# Substitutions in an antibody against the mitomycin resistance protein

The binder, an antibody Fv, covers a patch of helices and loops on the bacterial mitomycin resistance protein. This surface is rich in arginine, with glutamines, glutamates and hydrophobic side chains in between. All structures and outcomes here are a model's predictions, plausible but never measured.

Target sequence: MPVAKPESRRLQDLVSVGPAIEAAFHELGIFEVKALIGQDADRLFKRLCQQRRERIDICCRDVFAAAIAQAEDPELPEEARQWWWWSRRRKANQA

Starting design: VH: EVQLVESGGGLVQPGGSLRLSCAASEITFDLYLWRWVRQAPGKGLEWVSDINYRGKAVYADSVKGRFSISRDNSKNTMYLQMSDLRAEDTAVYYCARQLIEPLELNYVWGQGTTVTVSS VL: DIQMTQSPASLSASVGDRVTISCQASQDVGEDLNWYQHKPGRAPKLLIFDSNQLQTGVPSRFSGSGSGTHFTLTISSLQPEDIATYYCLQEDITTDTFGGGTKVEIK

Predicted complex (target, then binder):
Amino acid sequence: MPVAKPESRRLQDLVSVGPAIEAAFHELGIFEVKALIGQDADRLFKRLCQQRRERIDICCRDVFAAAIAQAEDPELPEEARQWWWWSRRRKANQA
Amino acid sequence: EVQLVESGGGLVQPGGSLRLSCAASEITFDLYLWRWVRQAPGKGLEWVSDINYRGKAVYADSVKGRFSISRDNSKNTMYLQMSDLRAEDTAVYYCARQLIEPLELNYVWGQGTTVTVSS
Amino acid sequence: DIQMTQSPASLSASVGDRVTISCQASQDVGEDLNWYQHKPGRAPKLLIFDSNQLQTGVPSRFSGSGSGTHFTLTISSLQPEDIATYYCLQEDITTDTFGGGTKVEIK
Repeated sequence: MPVAKPESRRLQDLVSVGPAIEAAFHELGIFEVKALIGQDADRLFKRLCQQRRERIDICCRDVFAAAIAQAEDPELPEEARQWWWWSRRRKANQA
Repeated sequence: EVQLVESGGGLVQPGGSLRLSCAASEITFDLYLWRWVRQAPGKGLEWVSDINYRGKAVYADSVKGRFSISRDNSKNTMYLQMSDLRAEDTAVYYCARQLIEPLELNYVWGQGTTVTVSS
Repeated sequence: DIQMTQSPASLSASVGDRVTISCQASQDVGEDLNWYQHKPGRAPKLLIFDSNQLQTGVPSRFSGSGSGTHFTLTISSLQPEDIATYYCLQEDITTDTFGGGTKVEIK
């Protein structure tokens, strides 16, 4: 019944996404919020590390997770928009 | 569609030098990675080197110190400068350039250029 | 560099057979392993990336599996056009390494 709303957010409109993360998304071929839907944060992070030929702080993976979640759910609770919320979940799963 | 053409291969004596070139058919963004892969006669594929969009170059141990990869974005071209060539460097050299697409990790490949190191 | 051991070195099978090729890494590489098909006189062709992701345009009879140090490429029903040498490729942040290759022939 409801028609899906057109996506109006830019990448940097997402919480936790600043200019550096937007640049990382561009390096991965992601230029708009809609392109984040269905992405896997671990896969994107691994690809970025491979493309840059360097280790990247794992918090970048947590930012990707926050960004994907926000792209998939515009009504995402505020705490789950924060990259450190995803960091805590990752660390808890590792404990 | 992007096409890659390698050039600069040929016959060279041991200790000699060659410069391979790989030219892309269309102007694209600078956000991609260039790669060289080779295959010696009767052998498998061997990764040689790549250079990314930030200018970071990496090399296989077998060529480190003898080969130098570079890129000229204004000419949409990648180079492999080969020095102190040895018989084991005889191979078909393929260039590749990474396609920028989400969820795909793939390269556009050239058809190869042959380097023969023989006295 | 990481060492990649690929087996078998060669195999012969009939059209329609299920074919399995193995690749073993000298250390844990997670899922950072790709599979390539290479026919003489042609450029290599990516089949599988990230261990089990099928590349666009590759027939669904190709599949990959594995994690850590042991990986497989499976062709569920071998076709005549699948005659080629198959390579695994490990990609790392410092170097990449191909396996030795598996030559696949039709009986």

Numbering is sequential along each chain. Binder residues are marked heavy or light; all others belong to the target. Each trial is compared with the parent, the best design so far.

## Heavy p.Asp50Glu, heavy p.Pro102Lys, light p.Ile93Ser

Do these substitutions make the binder weaker? Yes, it is predicted to be far weaker.

In the parent, heavy Asp50 forms a salt bridge with Arg53, heavy Pro102 touches Ile30, and light Ile93 rests against Cys49, Arg53, Glu54 and Arg55. The variant cannot be placed reliably. A lengthened acid, a lysine near a basic surface or the loss of hydrophobic bulk could each be responsible.

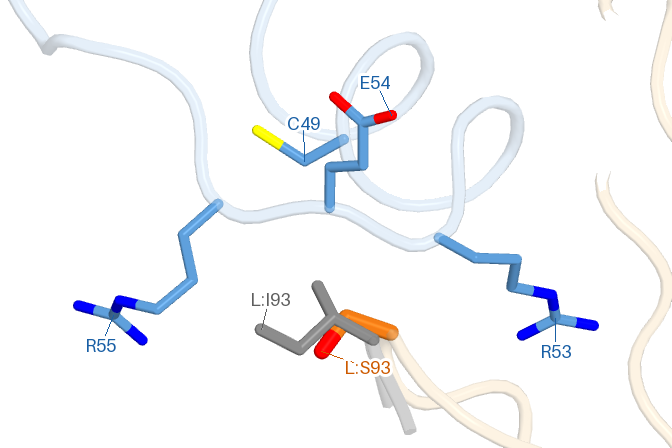
Light p.Ile93Ser beside target Cys49, Arg53, Glu54 and Arg55, with the old side chain gray, the new one orange and target residues blue. Throughout, dashed lines are the polar contacts of just the one model drawn; the description keeps to bonds found in a majority of the models.

## Heavy p.Leu31Ile, heavy p.Arg35Pro

Would this pair be worth keeping? Not especially; predicted binding barely changes.

Heavy Ile31 still touches Glu27 but loses His26. Heavy Pro35 removes a positive charge near Arg53 and makes no lasting contact. Any relief from repulsion may be offset by lost contacts, including the hydrogen bond from light Asp32 to Gln50.

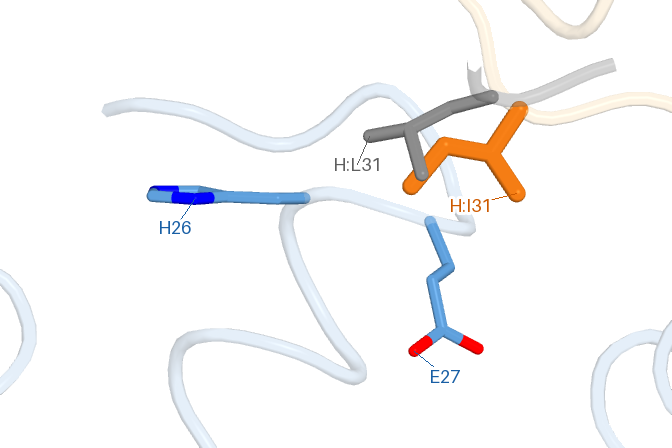
Heavy p.Leu31Ile beside target His26 and Glu27.

## Heavy p.Arg54Ser, light p.Glu91Asp

Is the interaction likely to be reinforced by these two? No, it is likely undermined.

Heavy Arg54 bridges to Glu27 and Glu54 and lies against Arg52; serine does none of this. Light Asp91 gains a salt bridge with Lys46 and hydrogen bonds with Gln50, which glutamate only grazes. The arginine's loss probably outweighs these gains.

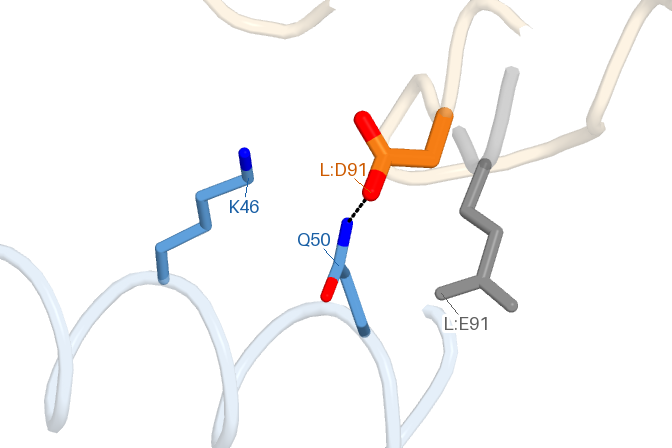
Light p.Glu91Asp beside target Lys46 and Gln50.

## Heavy p.Leu33Ala, heavy p.Leu105Ile, light p.Glu91Tyr

Is this set beneficial, detrimental or neutral? Neutral, by prediction.

Heavy Ile105 and light Tyr91 turn glancing contacts with Arg47 and Gln50, respectively, into closer packing. Heavy Ala33 gives up a faint touch on Gln51, and packing elsewhere against Gln39, Gln51 and Arg52 disappears. Gains and losses seem to cancel.

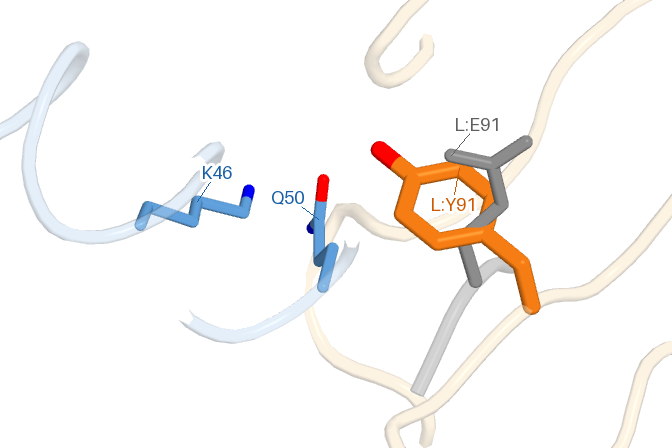
Light p.Glu91Tyr beside target Lys46 and Gln50.

## Heavy p.Pro102Ala, light p.Ile93Leu

Does this variant hold the target as well as before? Yes, and it is predicted to hold better, so it becomes the parent.

Heavy Ala102 keeps the Ile30 contact and adds a backbone hydrogen bond with Leu28, plausibly because alanine has the amide hydrogen that proline lacks. Nearby, heavy Ile100 settles against Leu28 and heavy Leu105 against Arg47. Light Leu93 retains isoleucine's partners. Neither substitution is tested alone.

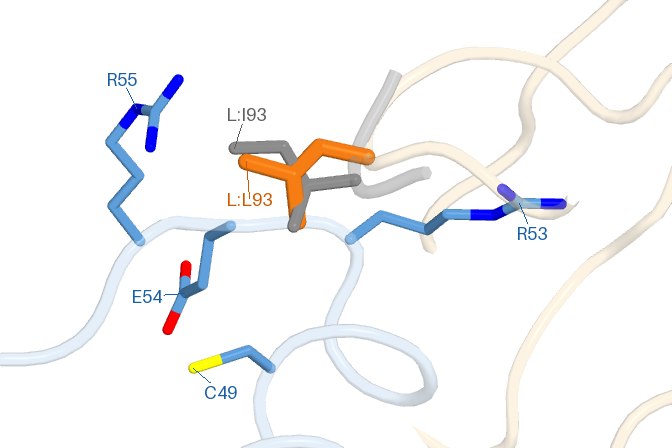
Light p.Ile93Leu beside target Cys49, Arg53, Glu54 and Arg55.

## Heavy p.Tyr53His, heavy p.Leu99Trp

Does the binder bind better with these? Yes, the model favors them, and both are carried forward.

Heavy His53 preserves tyrosine's hydrogen bond and packing with Glu27 but no longer reaches Gln51. Heavy position 99 has no stable target contact before or after. The contacts do not explain the gain.

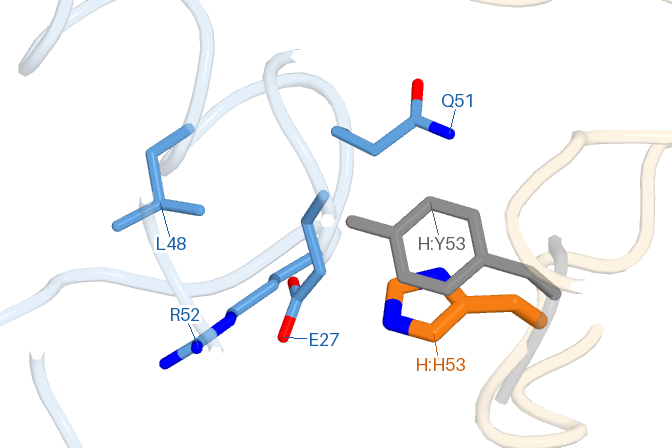
Heavy p.Tyr53His beside target Glu27, Leu48, Gln51 and Arg52.

## Heavy p.Asp50Thr, heavy p.Arg54Leu, light p.Thr94Ile

Is this variant a weaker binder? Yes, much weaker in the prediction.

No dependable complex emerges. Threonine cannot reproduce heavy Asp50's salt bridge with Arg53, nor leucine those of heavy Arg54 with Glu27 and Glu54. Light Thr94 only brushes Arg53 in the parent, so the lost charges are the likelier cause.

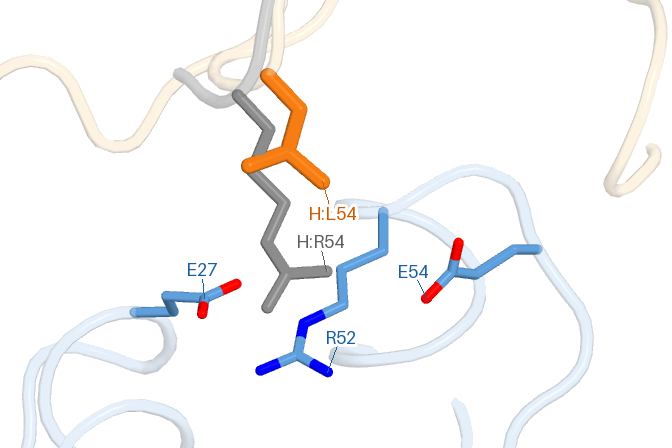
Heavy p.Arg54Leu beside target Glu27, Arg52 and Glu54.

## Light p.Glu31Asp, light p.Asp32Asn

Are these worth adopting? Not particularly; computed binding stays about level.

Shortening light Glu31 moves its salt bridge from Arg43 to Lys46. Light Asn32 replaces a salt bridge to Lys46 with a hydrogen bond and keeps its bond to Gln50. Light Asp50 also picks up Lys46, suggesting that neighboring acids can cover for one another.

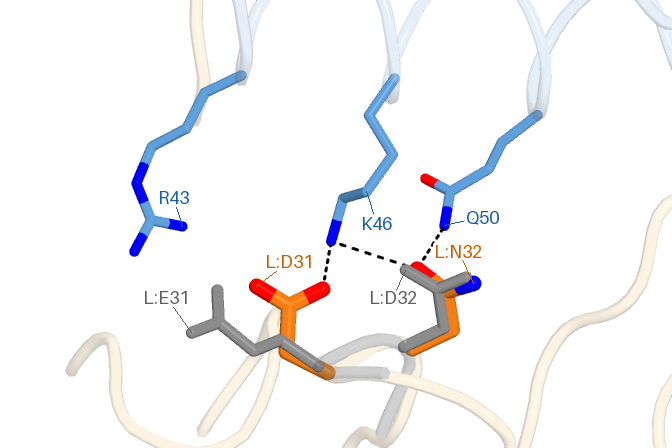
Light p.Asp32Asn and p.Glu31Asp beside target Arg43, Lys46 and Gln50.

## Heavy p.Val58Phe, heavy p.Glu101Leu

Are these likely to strengthen the interaction? No, they are expected to weaken it.

Heavy Phe58 contacts Arg53 as valine does, and heavy position 101 still only skims Leu28 and Gly29. However, heavy Asn52 and heavy Lys56 lose hydrogen bonds to the backbone of Gln51 and Arg53, respectively. The larger ring may disturb this loop's fit, despite new packing around Arg53.

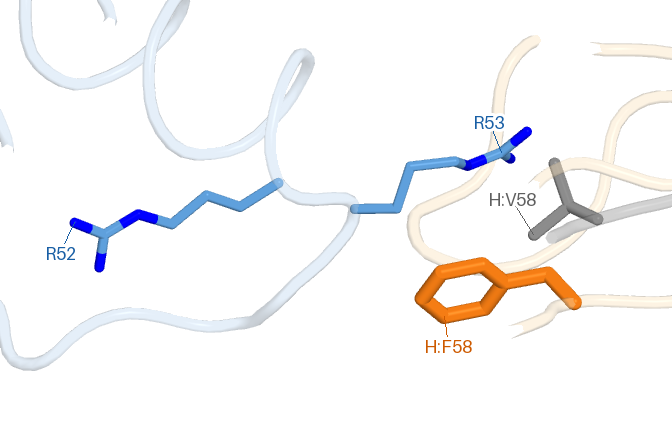
Heavy p.Val58Phe beside target Arg52 and Arg53.

## Light p.Gln53Glu, light p.Asp92Gly

Which label fits this pair: beneficial, detrimental or neutral? The prediction is neutral.

Light Glu53 turns packing against Arg43 into a salt bridge, but light Glu31 loses its own bridge to that arginine, perhaps an even trade. Light Gly92 retains the hydrogen bond to Arg53, which uses the binder's backbone and needs no side chain.

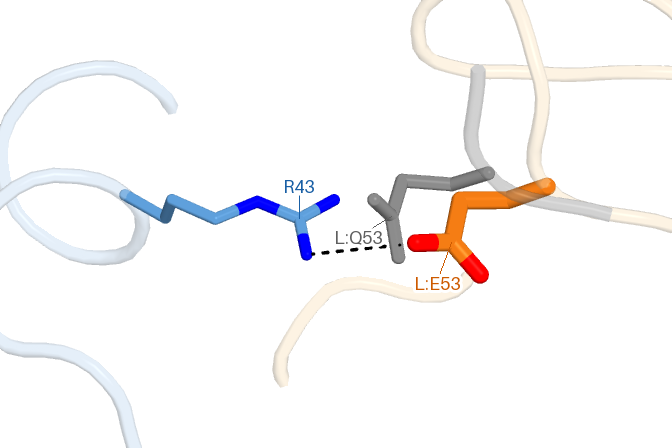
Light p.Gln53Glu beside target Arg43.

## Heavy p.Leu33Pro, heavy p.Ile100Gly

Does the binder still hold on as well? No, its modelled grip is weaker.

Heavy Ile100 nestles among Leu28, Arg47 and Gln51 and shares a backbone hydrogen bond with Gly29. Glycine loses all of this, probably because it leaves a gap and loosens the loop. Heavy Pro33 sits closer against Gln51 than leucine, evidently without compensating.

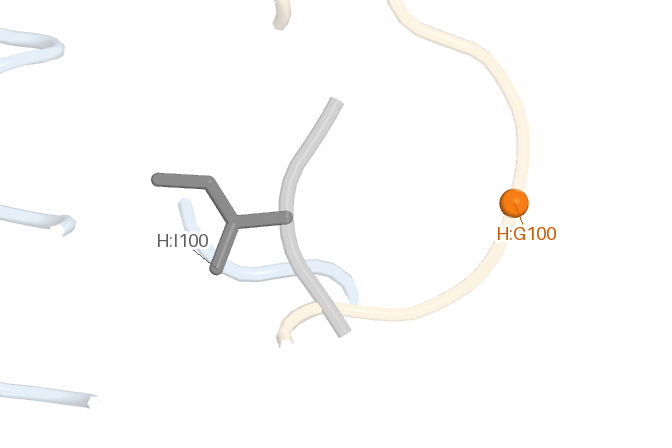
Heavy p.Ile100Gly, with the old binder laid onto the new pose and no target residue close enough to draw.

## Heavy p.Leu31Arg, heavy p.Leu105Asp, light p.Asp50Trp

Is binding better with these three? No, it is predicted to be worse.

Heavy Arg31 trades His26 for Phe31 and a backbone hydrogen bond to Gln51. Heavy Asp105 swaps packing against Arg47 for a salt bridge. Light Trp50 gives up its bridge to Arg47, instead covering Arg43, Lys46 and Arg47 and bonding to Gln50. Polar links to Arg43, Gln51 and Glu54 vanish elsewhere, so the added bulk may displace more useful interactions.

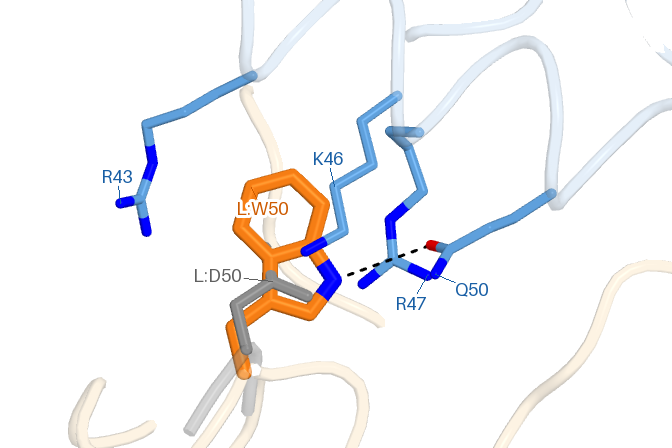
Light p.Asp50Trp beside target Arg43, Lys46, Arg47 and Gln50.

## Heavy p.Leu33Ile, heavy p.Ile100Val, light p.Gly30Asp

Do these leave the binder weaker? No, it is predicted to be stronger, and this variant becomes the parent.

Heavy Ile33 firms up a marginal contact with Gln51. Heavy Val100 keeps isoleucine's packing and the Gly29 bond, so a smaller branched side chain appears sufficient. Light Asp30 bridges to Lys46 where glycine offers nothing, although light Glu31 releases Arg43. The credit cannot be divided from this trial.

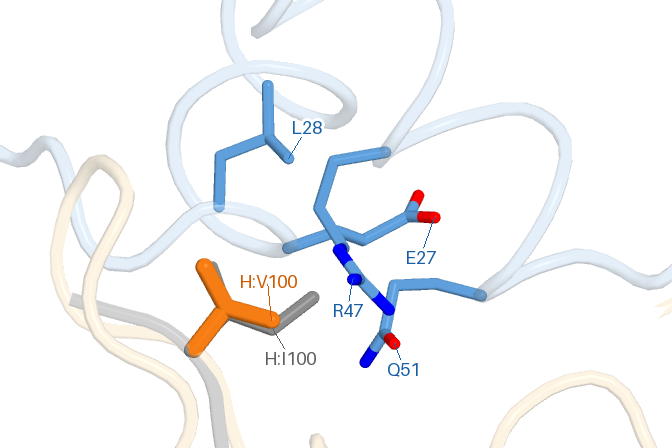
Heavy p.Ile100Val beside target Glu27, Leu28, Arg47 and Gln51.

## Heavy p.Leu103Asp, light p.Asp96Thr

Would keeping these help? No, predicted binding declines sharply.

Heavy Leu103 lies against Arg43 and Leu44, whereas aspartate only grazes Gln39 and Arg47. Light Thr96 reduces a salt bridge with Arg53 to a hydrogen bond, and light Glu91 loses its bridge to Arg47. Both the lost hydrophobic cover and the lost charge pairing may contribute.

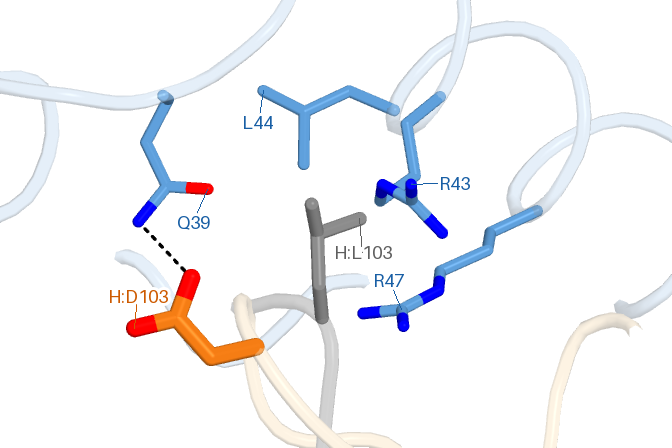
Heavy p.Leu103Asp beside target Gln39, Arg43, Leu44 and Arg47.

## Heavy p.Asn52Tyr, heavy p.Leu103Ile, light p.Asp50Arg

Is this set likely to reinforce the interface? No, it is likely to undermine it severely.

The model finds no convincing binding arrangement. Tyrosine may be too large to replace heavy Asn52's hydrogen bonds to the backbone of Gln51 and Arg52. Light Arg50 puts a positive charge where aspartate pairs with Arg43 and Arg47, inviting repulsion. Heavy Ile103 is a milder change beside Arg43 and Leu44, but its effect is not isolated.

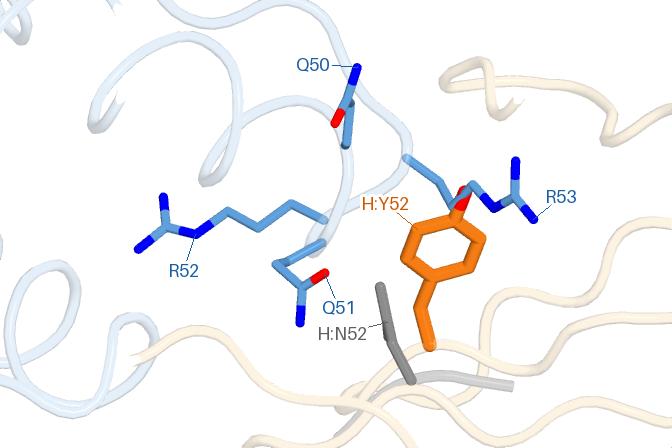
Heavy p.Asn52Tyr beside target Gln50, Gln51, Arg52 and Arg53, with the variant laid onto the earlier design's pose.

## Light p.Asp30Gly, light p.Asp92Gly

Are these beneficial, detrimental or neutral? They are computed to be neutral, so the parent stays.

Light Gly30 surrenders the Lys46 salt bridge, while light Gly92 again keeps its backbone bond to Arg53. Heavy His53 loses its hydrogen bond to Glu27. Light Asp30 thus looks dispensable, hinting that the heavy substitutions introduced with it matter more.

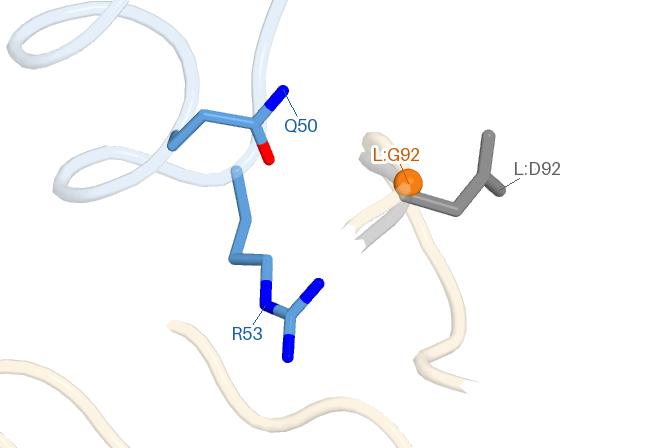
Light p.Asp92Gly beside target Gln50 and Arg53.

## What the target wants from a binder

The best design carries heavy p.Leu33Ile, p.Tyr53His, p.Leu99Trp, p.Ile100Val and p.Pro102Ala, with light p.Gly30Asp and p.Ile93Leu. It is predicted to bind far better than the start, through a confidently modelled interface.

Final design: VH: EVQLVESGGGLVQPGGSLRLSCAASEITFDLYIWRWVRQAPGKGLEWVSDINHRGKAVYADSVKGRFSISRDNSKNTMYLQMSDLRAEDTAVYYCARQWVEALELNYVWGQGTTVTVSS VL: DIQMTQSPASLSASVGDRVTISCQASQDVDEDLNWYQHKPGRAPKLLIFDSNQLQTGVPSRFSGSGSGTHFTLTISSLQPEDIATYYCLQEDLTTDTFGGGTKVEIK

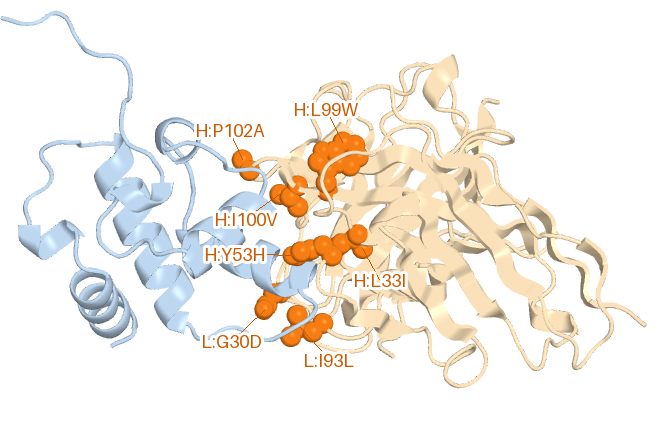
The final complex, with the target pale blue, the binder pale orange and side chains that differ from the start as orange spheres.

The predictions favor acids facing the target's arginines: aspartates at heavy 50 and light 96 for Arg53, and at light 50 for Arg43 and Arg47. Opposite Glu27, they favor arginine at heavy 54 and a hydrogen-bonding ring at heavy 53. Compact heavy Asn52 suits the target's exposed backbone.

They also favor modest hydrophobic side chains: valine or isoleucine at heavy 100 against Leu28, leucine at heavy 103 against Arg43 and Leu44, and leucine at light 93 against Cys49 and the following loop. Alanine at heavy 102 allows a backbone bond to Leu28. The side chains at light 30–32 and 92 appear more negotiable.

Because substitutions come in groups, these assignments remain inferences. The predictions argue against disturbing the acids around Arg53, reversing the charge at light 50, stripping heavy 100 or 103 of hydrophobic bulk, and crowding heavy 52, heavy 58 or light 50 with large rings.